# A nanobody against a salmonid immunoglobulin-type domain

The surface in question is a patch of strands, edged by loops, on an immunoglobulin subtype domain-containing protein from Salmonidae. It mixes charged side chains with leucines and tyrosines. The structures and binding changes described here were computed, and none was observed at the bench.

Target sequence: MEAVFGLVLVMLTGVSHATDMVTTCNATHNSSRCSVVLNGTLNLQLMTNASGCELLFKKNLIDGPTLIFSLKRNQVTFRGTSEKRSKFFINNGTLRLTNVERTDSGQYLAEIYDSNGLLLGTRRVQLDIEGK

Starting nanobody: QVQLQESGGGLVQAGGSLRLTCALSERISDIDRLGWFRQPPGKEREFVASLQIILDRTHYTDSVKGRFTISRDNAENTLYLQMNSLKTEDTAVYYCAARGPFSSGDPNDFDYWGQGTQVTVSS

Predicted starting complex, target first:
Amino acid sequence: MEAVFGLVLVMLTGVSHATDMVTTCNATHNSSRCSVVLNGTLNLQLMTNASGCELLFKKNLIDGPTLIFSLKRNQVTFRGTSEKRSKFFINNGTLRLTNVERTDSGQYLAEIYDSNGLLLGTRRVQLDIEGK
Amino acid sequence: QVQLQESGGGLVQAGGSLRLTCALSERISDIDRLGWFRQPPGKEREFVASLQIILDRTHYTDSVKGRFTISRDNAENTLYLQMNSLKTEDTAVYYCAARGPFSSGDPNDFDYWGQGTQVTVSS
Repeated sequence: MEAVFGLVLVMLTGVSHATDMVTTCNATHNSSRCSVVLNGTLNLQLMTNASGCELLFKKNLIDGPTLIFSLKRNQVTFRGTSEKRSKFFINNGTLRLTNVERTDSGQYLAEIYDSNGLLLGTRRVQLDIEGK
Repeated sequence: QVQLQESGGGLVQAGGSLRLTCALSERISDIDRLGWFRQPPGKEREFVASLQIILDRTHYTDSVKGRFTISRDNAENTLYLQMNSLKTEDTAVYYCAARGPFSSGDPNDFDYWGQGTQVTVSS
């Protein structure tokens, strides 16, 4: 009884709490690779300030690209199954994704446009989900 | 793969109008940006107009603003360029172009190109 109780206590104190893990990823470069722990939170910075810009954020899937969100006229519109877990902060150009799932892994593309519709640049992001 | 074919070019007098048509293959879902370019005689190919499909956002080079309109018909997989108030300096070979959503090249480059159609504006 005491040895089993002591062993359980040691194992509980060594367990990492993945849900408290927050990963901040700087994706303001043309290409970035980010790793985030399963069930953790990702803060993905695509640009320093998205005010006045138009933004298209897509995920590459086997069936073709899928829109994650768009920014137009300072209004963010989410699409797809991750909408409830997602928020985009315009003033610092950051996507926050909570309770990260294994299906969140993959390649993403941001296209950034000025207010006149000129493509300013792109951000390619490889997202890897770690943990069991 | 996307295949593009332009039509509607020809000879027109200055002040006239033409409508260019670009037929796309059935894989429109692999394309998220469409464009028109032109190559004037003895000059490099230059940008004319573009359409971002998802944002429904158009962009025009300054010399054609107010005279040219880019549009598309989803049901027929067709891109258009309506050219009004044509000028002799609009004389060029016009190309339609398409870009995939995960293109690996320069973000301002297009991946797929048509063969071109000649537009000649006479004075």

Numbering runs sequentially along each chain and follows no antibody scheme. The target's strands contribute residues such as Glu54, Leu56, Lys58, Lys72, Leu109 and Tyr113, and its loops contribute Arg73 and the stretch around Asn116. All changes were to the binder, and each candidate was built on and compared with the template, the best design up to that point.

## The three CDR loops

The first candidate changed aspartate 56 to isoleucine in CDR2. The starting nanobody had no reliable placement on the target, so the aspartate had no known partner. Against this template, the variant was predicted to be the weaker binder. It had no reliable placement either, leaving the cost of removing the charge unexplained.

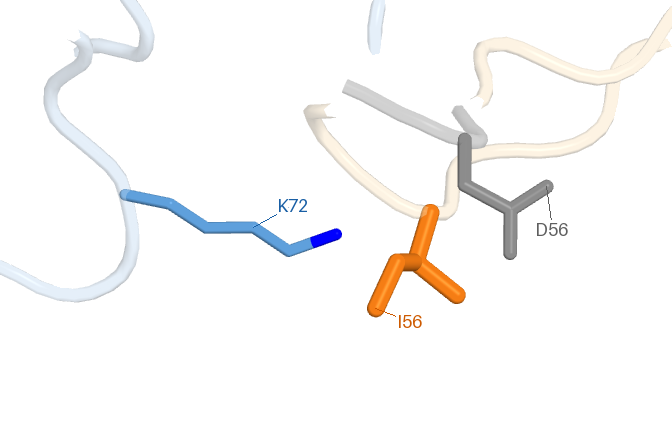
Aspartate 56 to isoleucine near target Lys72, with the old side chain gray, the new one orange and target residues blue. Each close-up shows one of several predicted models, with close polar atoms joined by dashes; the description keeps to bonds found in a majority of the models.

Next came aspartate 32 to threonine in CDR1, isoleucine 54 to valine in CDR2 and serine 104 to tyrosine in CDR3, all at positions without assignable contacts. What the trio did, basically, was reduce predicted binding. The pose stayed uncertain, and no one change could be blamed.

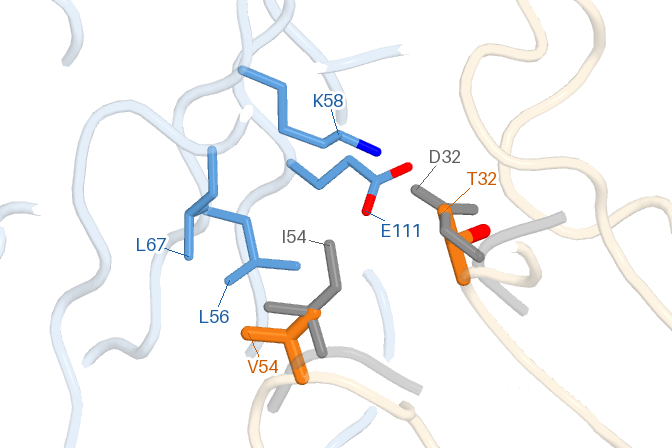
Isoleucine 54 to valine and aspartate 32 to threonine, with target Leu56, Lys58, Leu67 and Glu111.

Another candidate reworked CDR2 with isoleucine 54 to lysine, leucine 55 to glycine and histidine 59 to tyrosine, again with no old contacts to go on. It was expected to associate less readily than the template. Two greasy side chains had gone, but without a trustworthy pose their role was guesswork.

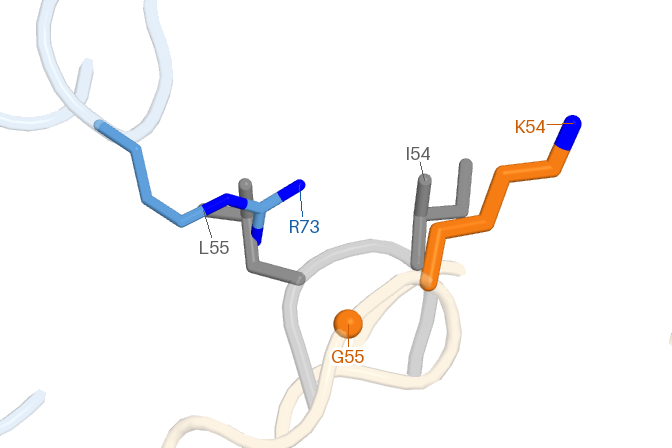
Leucine 55 to glycine and isoleucine 54 to lysine, in superposed designs, with target Arg73.

Serine 29 to asparagine exchanged one small polar CDR1 residue, of unknown contacts, for another. By prediction, this was about as good a binder as the template. It found no definite position on the target and was not kept.

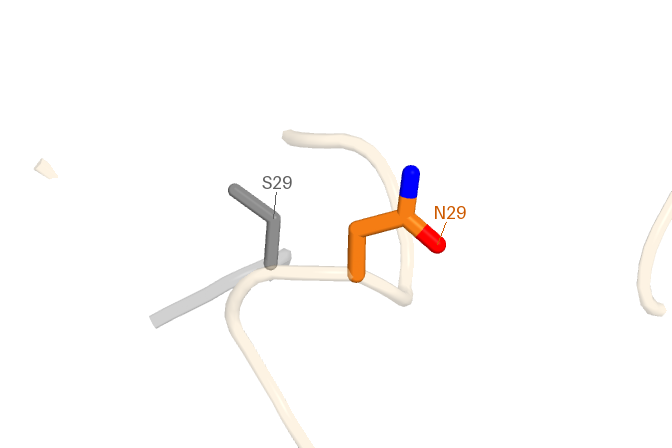
Serine 29 to asparagine, with no target residue near enough to draw.

Aspartate 32 to glutamate was paired with arginine 57 to tyrosine, neither old residue having an established partner. Their effect was to lower computed binding. One lengthened an acid and the other removed a positive charge, but the unresolved pose could not say which mattered.

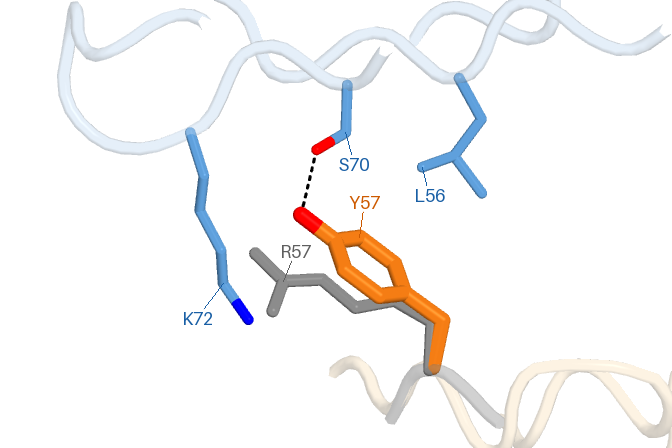
Arginine 57 to tyrosine, in superposed designs, with target Leu56, Ser70 and Lys72.

Arginine 33 to valine, leucine 55 to lysine and serine 104 to tyrosine altered one unplaced residue in each loop. The variant was modelled as associating less readily. No dependable contacts emerged to explain this, and the starting sequence remained the template.

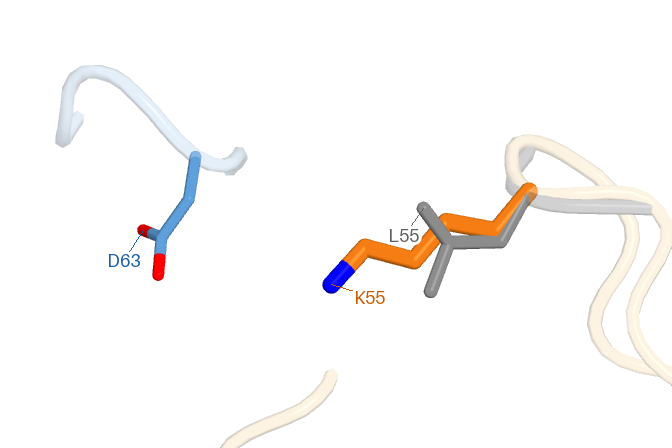
Leucine 55 to lysine, in superposed designs, with target Asp63.

## CDR2 and CDR3 against the strands

Arginine 57 to lysine and phenylalanine 102 to tryptophan each kept the character of a residue whose contacts were unknown. This candidate was predicted to be the stronger binder, and it became the template.

It also had a well-defined pose. Binder Lys57 made a salt bridge with target Glu54, hydrogen-bonded to the backbone of target Ser115 and lay against target Gly117. Binder Trp102 nestled among target Lys58, Lys59, Asn60, Pro65, Gln107, Tyr108 and Leu109. A broad indole suits such a bed of nonpolar groups and lysine stems, and may have anchored CDR3, although the two changes shared the credit.

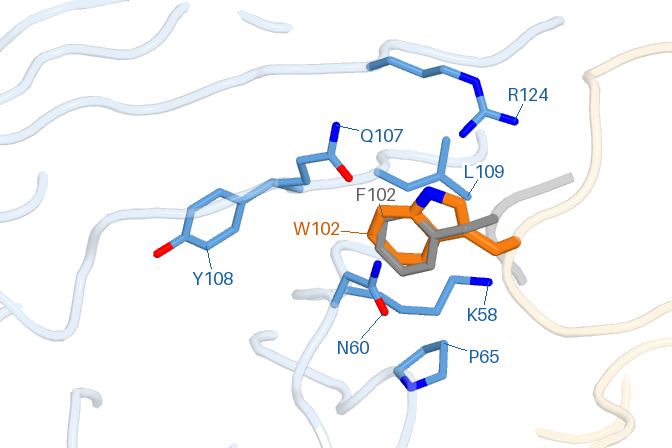
Phenylalanine 102 to tryptophan, with target Lys58, Asn60, Pro65, Gln107, Tyr108, Leu109 and Arg124.

The next candidate carried leucine 55 to glycine, serine 104 to tyrosine and glycine 105 to alanine. The leucine had rested on target Glu54, Leu56 and Tyr113, with a backbone hydrogen bond to target Lys72. The serine had grazed target Arg124, and the glycine target Leu119 and Thr122. What these changes did was cut predicted binding sharply. The defined pose vanished. I suspect the loss of the leucine's hydrophobic packing, though it was not tested alone.

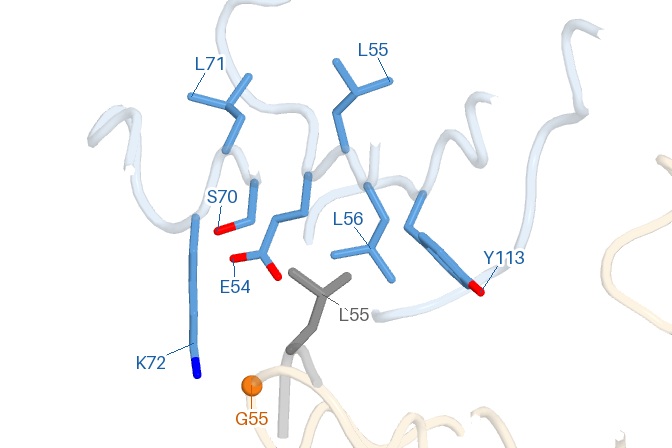
Leucine 55 to glycine, in superposed designs, with target Glu54, Leu56, Lys72 and Tyr113 among the residues drawn.

Lysine 57 to glutamine came with glycine 105 to valine. The lysine had paired with target Glu54 and the Ser115 backbone, while the glycine sat lightly by target Leu119 and Thr122. The variant was expected to associate less readily, and its placement became uncertain. Glutamine can hydrogen-bond but cannot form a salt bridge, a plausible cost, though the valine may also have contributed.

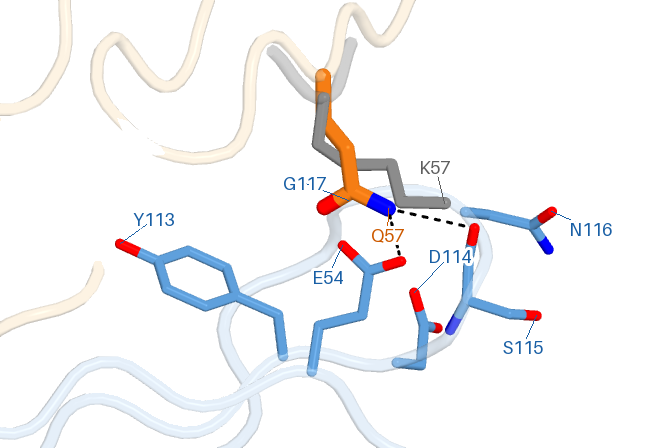
Lysine 57 to glutamine, with target Glu54 and Tyr113 through Gly117.

Isoleucine 54 to lysine and threonine 58 to leucine replaced one residue lying on target Leu56 and another skimming target Asn116 and Gly117. This was predicted to be a much weaker binder, and no convincing pose survived. A charge would be a poor partner for the target's leucine, especially on a lysine-rich face, but the second change could not be cleared.

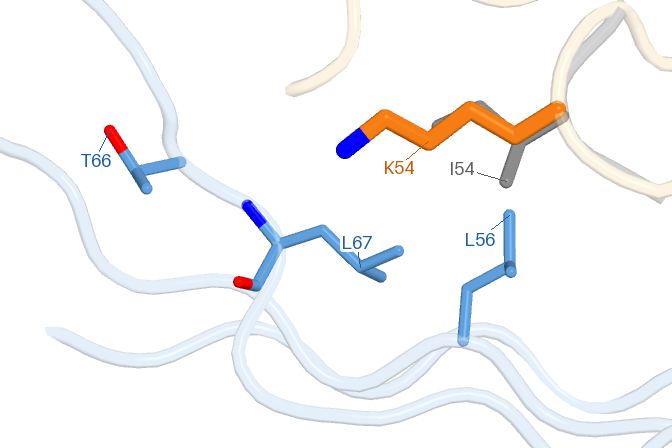
Isoleucine 54 to lysine, in superposed designs, with target Leu56, Thr66 and Leu67.

## The region from target Tyr113 to Leu119

Histidine 59 to leucine accompanied serine 104 to tyrosine. The histidine had hydrogen-bonded to the backbone of target Asn116 and leaned on target Gly117 and Leu118, while the serine just reached target Arg124. What the pair did was leave computed binding about where it was, so the template stood.

The new leucine retained only the packing on target Leu118, the tyrosine hydrogen-bonded to target Gln107, and binder Arg99 came close to the like charge of target Lys58. Gains and losses may have cancelled. The tyrosine was evidently tolerable here, making it a less likely culprit in its earlier combinations.

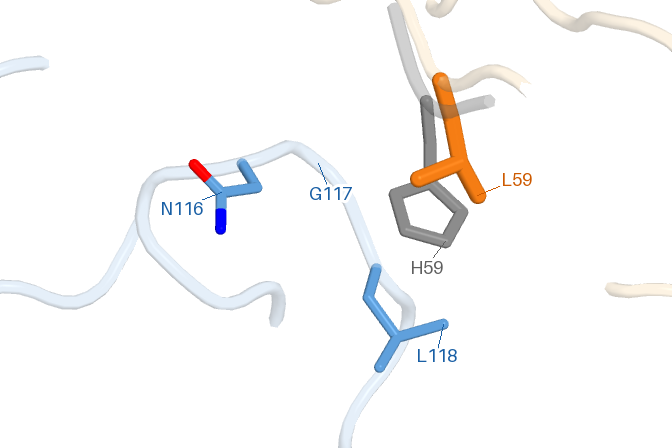
Histidine 59 to leucine, with target Asn116, Gly117 and Leu118.

Arginine 33 to valine and glutamine 52 to tyrosine came next. The arginine had brushed target Tyr113 and Leu119, and the glutamine had sat against that same tyrosine. The variant was predicted to associate far less readily and could not be placed reliably. A large ring at 52 may have crowded the interface, or the arginine may have mattered more than its light contacts suggested.

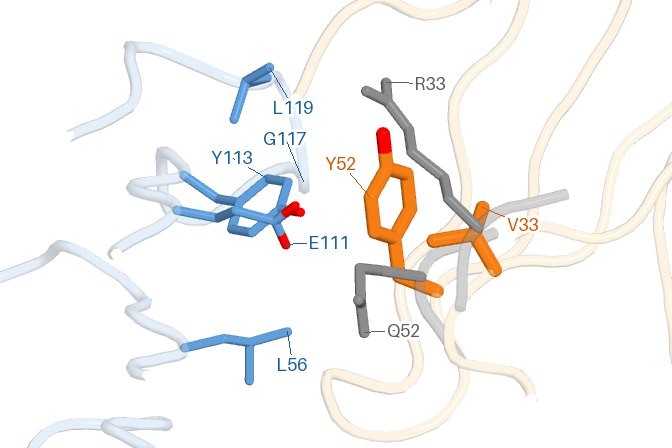
Glutamine 52 to tyrosine and arginine 33 to valine, with target Leu56, Glu111, Tyr113, Gly117 and Leu119.

## CDR3 beside target Lys58 and Pro65

Proline 101 to leucine was made alone. The proline had touched target Pro65 and formed a backbone hydrogen bond with target Lys58. The variant was predicted to be the stronger binder and became the template.

The leucine preserved both interactions and added packing against target Lys58, presumably because it could reach the nonpolar stem of that side chain. Elsewhere, binder Pro107 settled on target Thr122, and binder His59 lost its hydrogen bond to target Asn116, so the adjustment extended beyond one residue.

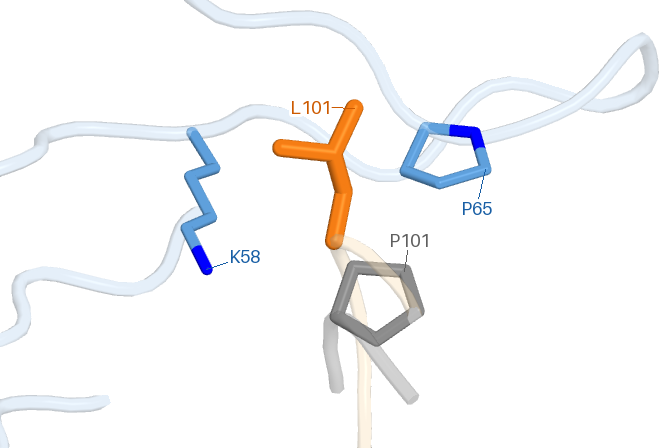
Proline 101 to leucine, with target Lys58 and Pro65.

Glutamine 52 to methionine, leucine 55 to tyrosine and tryptophan 102 to serine were then combined. The glutamine had contacted target Tyr113, the leucine target Glu54, Leu56, Tyr113 and Lys72, and the tryptophan the broad site between target Pro65 and Leu109. Their effect was a steep fall in predicted binding, and the pose was lost. Serine could hardly fill the indole's space, although either CDR2 change might have added to the damage.

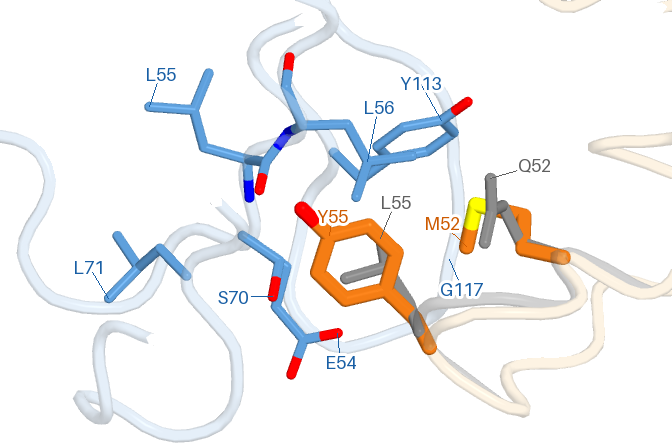
Leucine 55 to tyrosine and glutamine 52 to methionine, in superposed designs, with target Glu54, Leu56 and Tyr113 among the residues drawn.

Leucine 101 to tyrosine with tryptophan 102 to serine altered the adjacent residues that together covered target Lys58 and Pro65. This candidate was expected to associate much less readily, and it had no credible pose. Moving the aromatic ring one position along apparently could not replace the tryptophan, though the tyrosine may have been a poor fit itself.

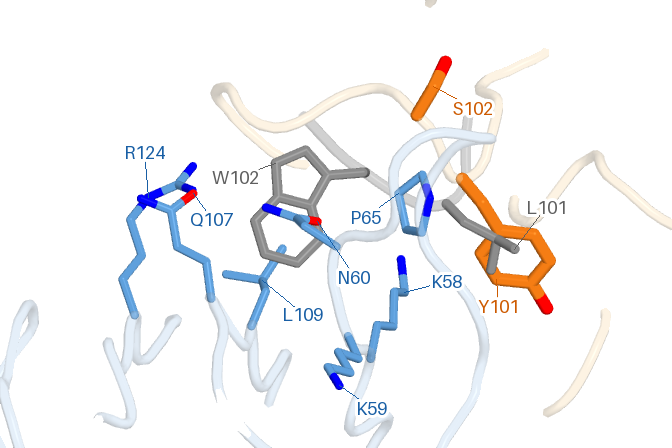
Tryptophan 102 to serine and leucine 101 to tyrosine, with target Lys58, Lys59, Asn60, Pro65, Gln107, Leu109 and Arg124.

## CDR2 between target Tyr113 and Lys72

Glutamine 52 to histidine was joined by glycine 105 to proline. The glutamine had lain on target Tyr113, and the glycine now just touched target Arg124. By prediction the variant was the stronger binder, and both changes were carried forward.

The histidine only grazed target Leu56 and Tyr113, and the proline target Arg124. The backbone hydrogen bond to target Lys72 passed from binder Leu55 to Ile54, binder Lys57 met target Asn116, and binder Arg99 approached target Lys58. Binder His59 left target Leu118, and binder Ser103 lost a backbone hydrogen bond to target Arg124. These trades did not clearly explain the gain, though proline may have stiffened CDR3 usefully.

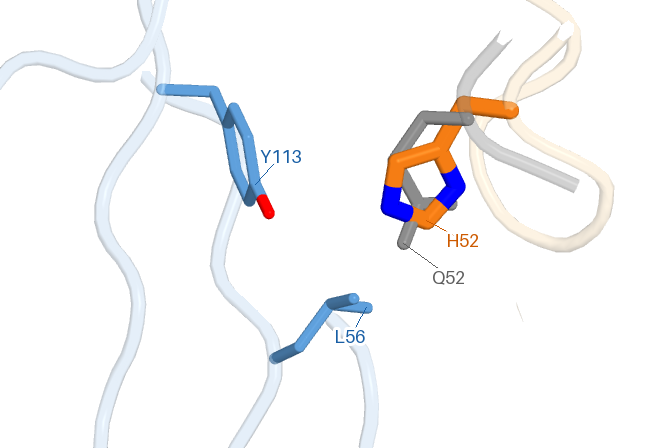
Glutamine 52 to histidine, with target Leu56 and Tyr113.

Leucine 55 to aspartate and leucine 101 to methionine followed. The first leucine had covered target Glu54, Leu56 and Tyr113, and the second target Lys58, Pro65 and Thr66. What they did was greatly reduce computed binding, leaving no settled pose. Methionine is a fairly mild substitute, so the likelier trouble was an acid placed on a hydrophobic patch beside target Glu54.

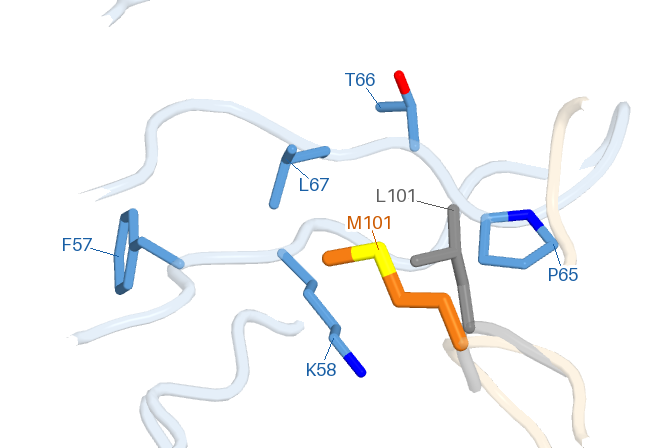
Leucine 101 to methionine, in superposed designs, with target Phe57, Lys58, Pro65, Thr66 and Leu67.

Isoleucine 53 to leucine, aspartate 56 to glutamate and aspartate 106 to glutamate were all conservative changes. Only Asp56 had a steady contact, a salt bridge with target Lys72. The variant was predicted to associate more readily and became the template. Its Glu56 kept the bridge, while the other two positions still had no lasting partner. The longer acid may have reached the lysine more comfortably, but the contacts alone did not account for the gain.

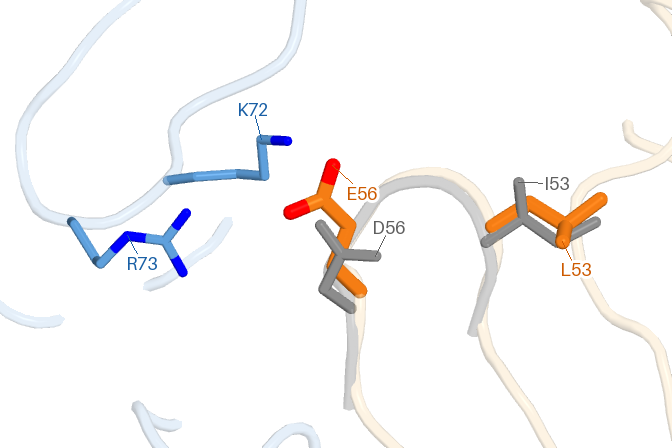
Aspartate 56 to glutamate and isoleucine 53 to leucine, with target Lys72 and Arg73.

## The whole interface

That candidate was the best overall, with a well-defined interface and far better predicted binding than the start. It had accumulated His52, Leu53, Glu56, Lys57, Leu101, Trp102, Pro105 and Glu106.

Final nanobody: QVQLQESGGGLVQAGGSLRLTCALSERISDIDRLGWFRQPPGKEREFVASLHLILEKTHYTDSVKGRFTISRDNAENTLYLQMNSLKTEDTAVYYCAARGLWSSPEPNDFDYWGQGTQVTVSS

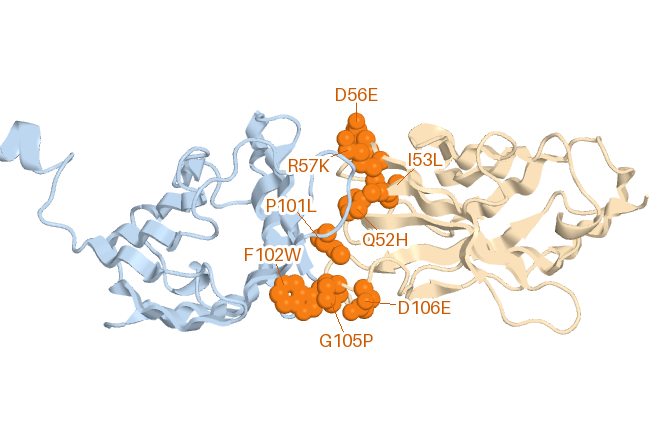
The final complex, with the target pale blue, the binder pale orange and side chains that differ from the start as orange spheres.

The predictions favored two hydrophobic footholds. In CDR3, they favored a large aromatic at 102, between target Pro65 and Leu109, beside a leucine at 101 on target Lys58, Pro65 and Thr66. In CDR2, they favored aliphatic side chains, with Ile54 on target Leu56 and Leu67, and Leu55 on target Leu56, Lys72 and Tyr113.

Complementary charges surrounded these patches. Binder Asp32 paired with target Lys58, binder Glu56 with target Lys72, binder Lys57 with target Glu54, and binder Arg99 with target Glu111. Asp32, Lys57 and Arg99 each also sat near a like charge on the target, so placement probably matters as well as sign. At the rim, binder His59 again hydrogen-bonded to the target Asn116 backbone, and binder Pro105 lay on target Leu119 and Thr122.

The predictions argued against shrinking binder position 102, putting a charge at 54 or 55, replacing Leu55 with glycine or tyrosine, or neutralizing 56 or 57. Most of those warnings came from combined changes, and some from candidates with no reliable pose. On that evidence, the modelled target preferred a binder that kept both hydrophobic patches filled and met the surrounding charges with their opposites.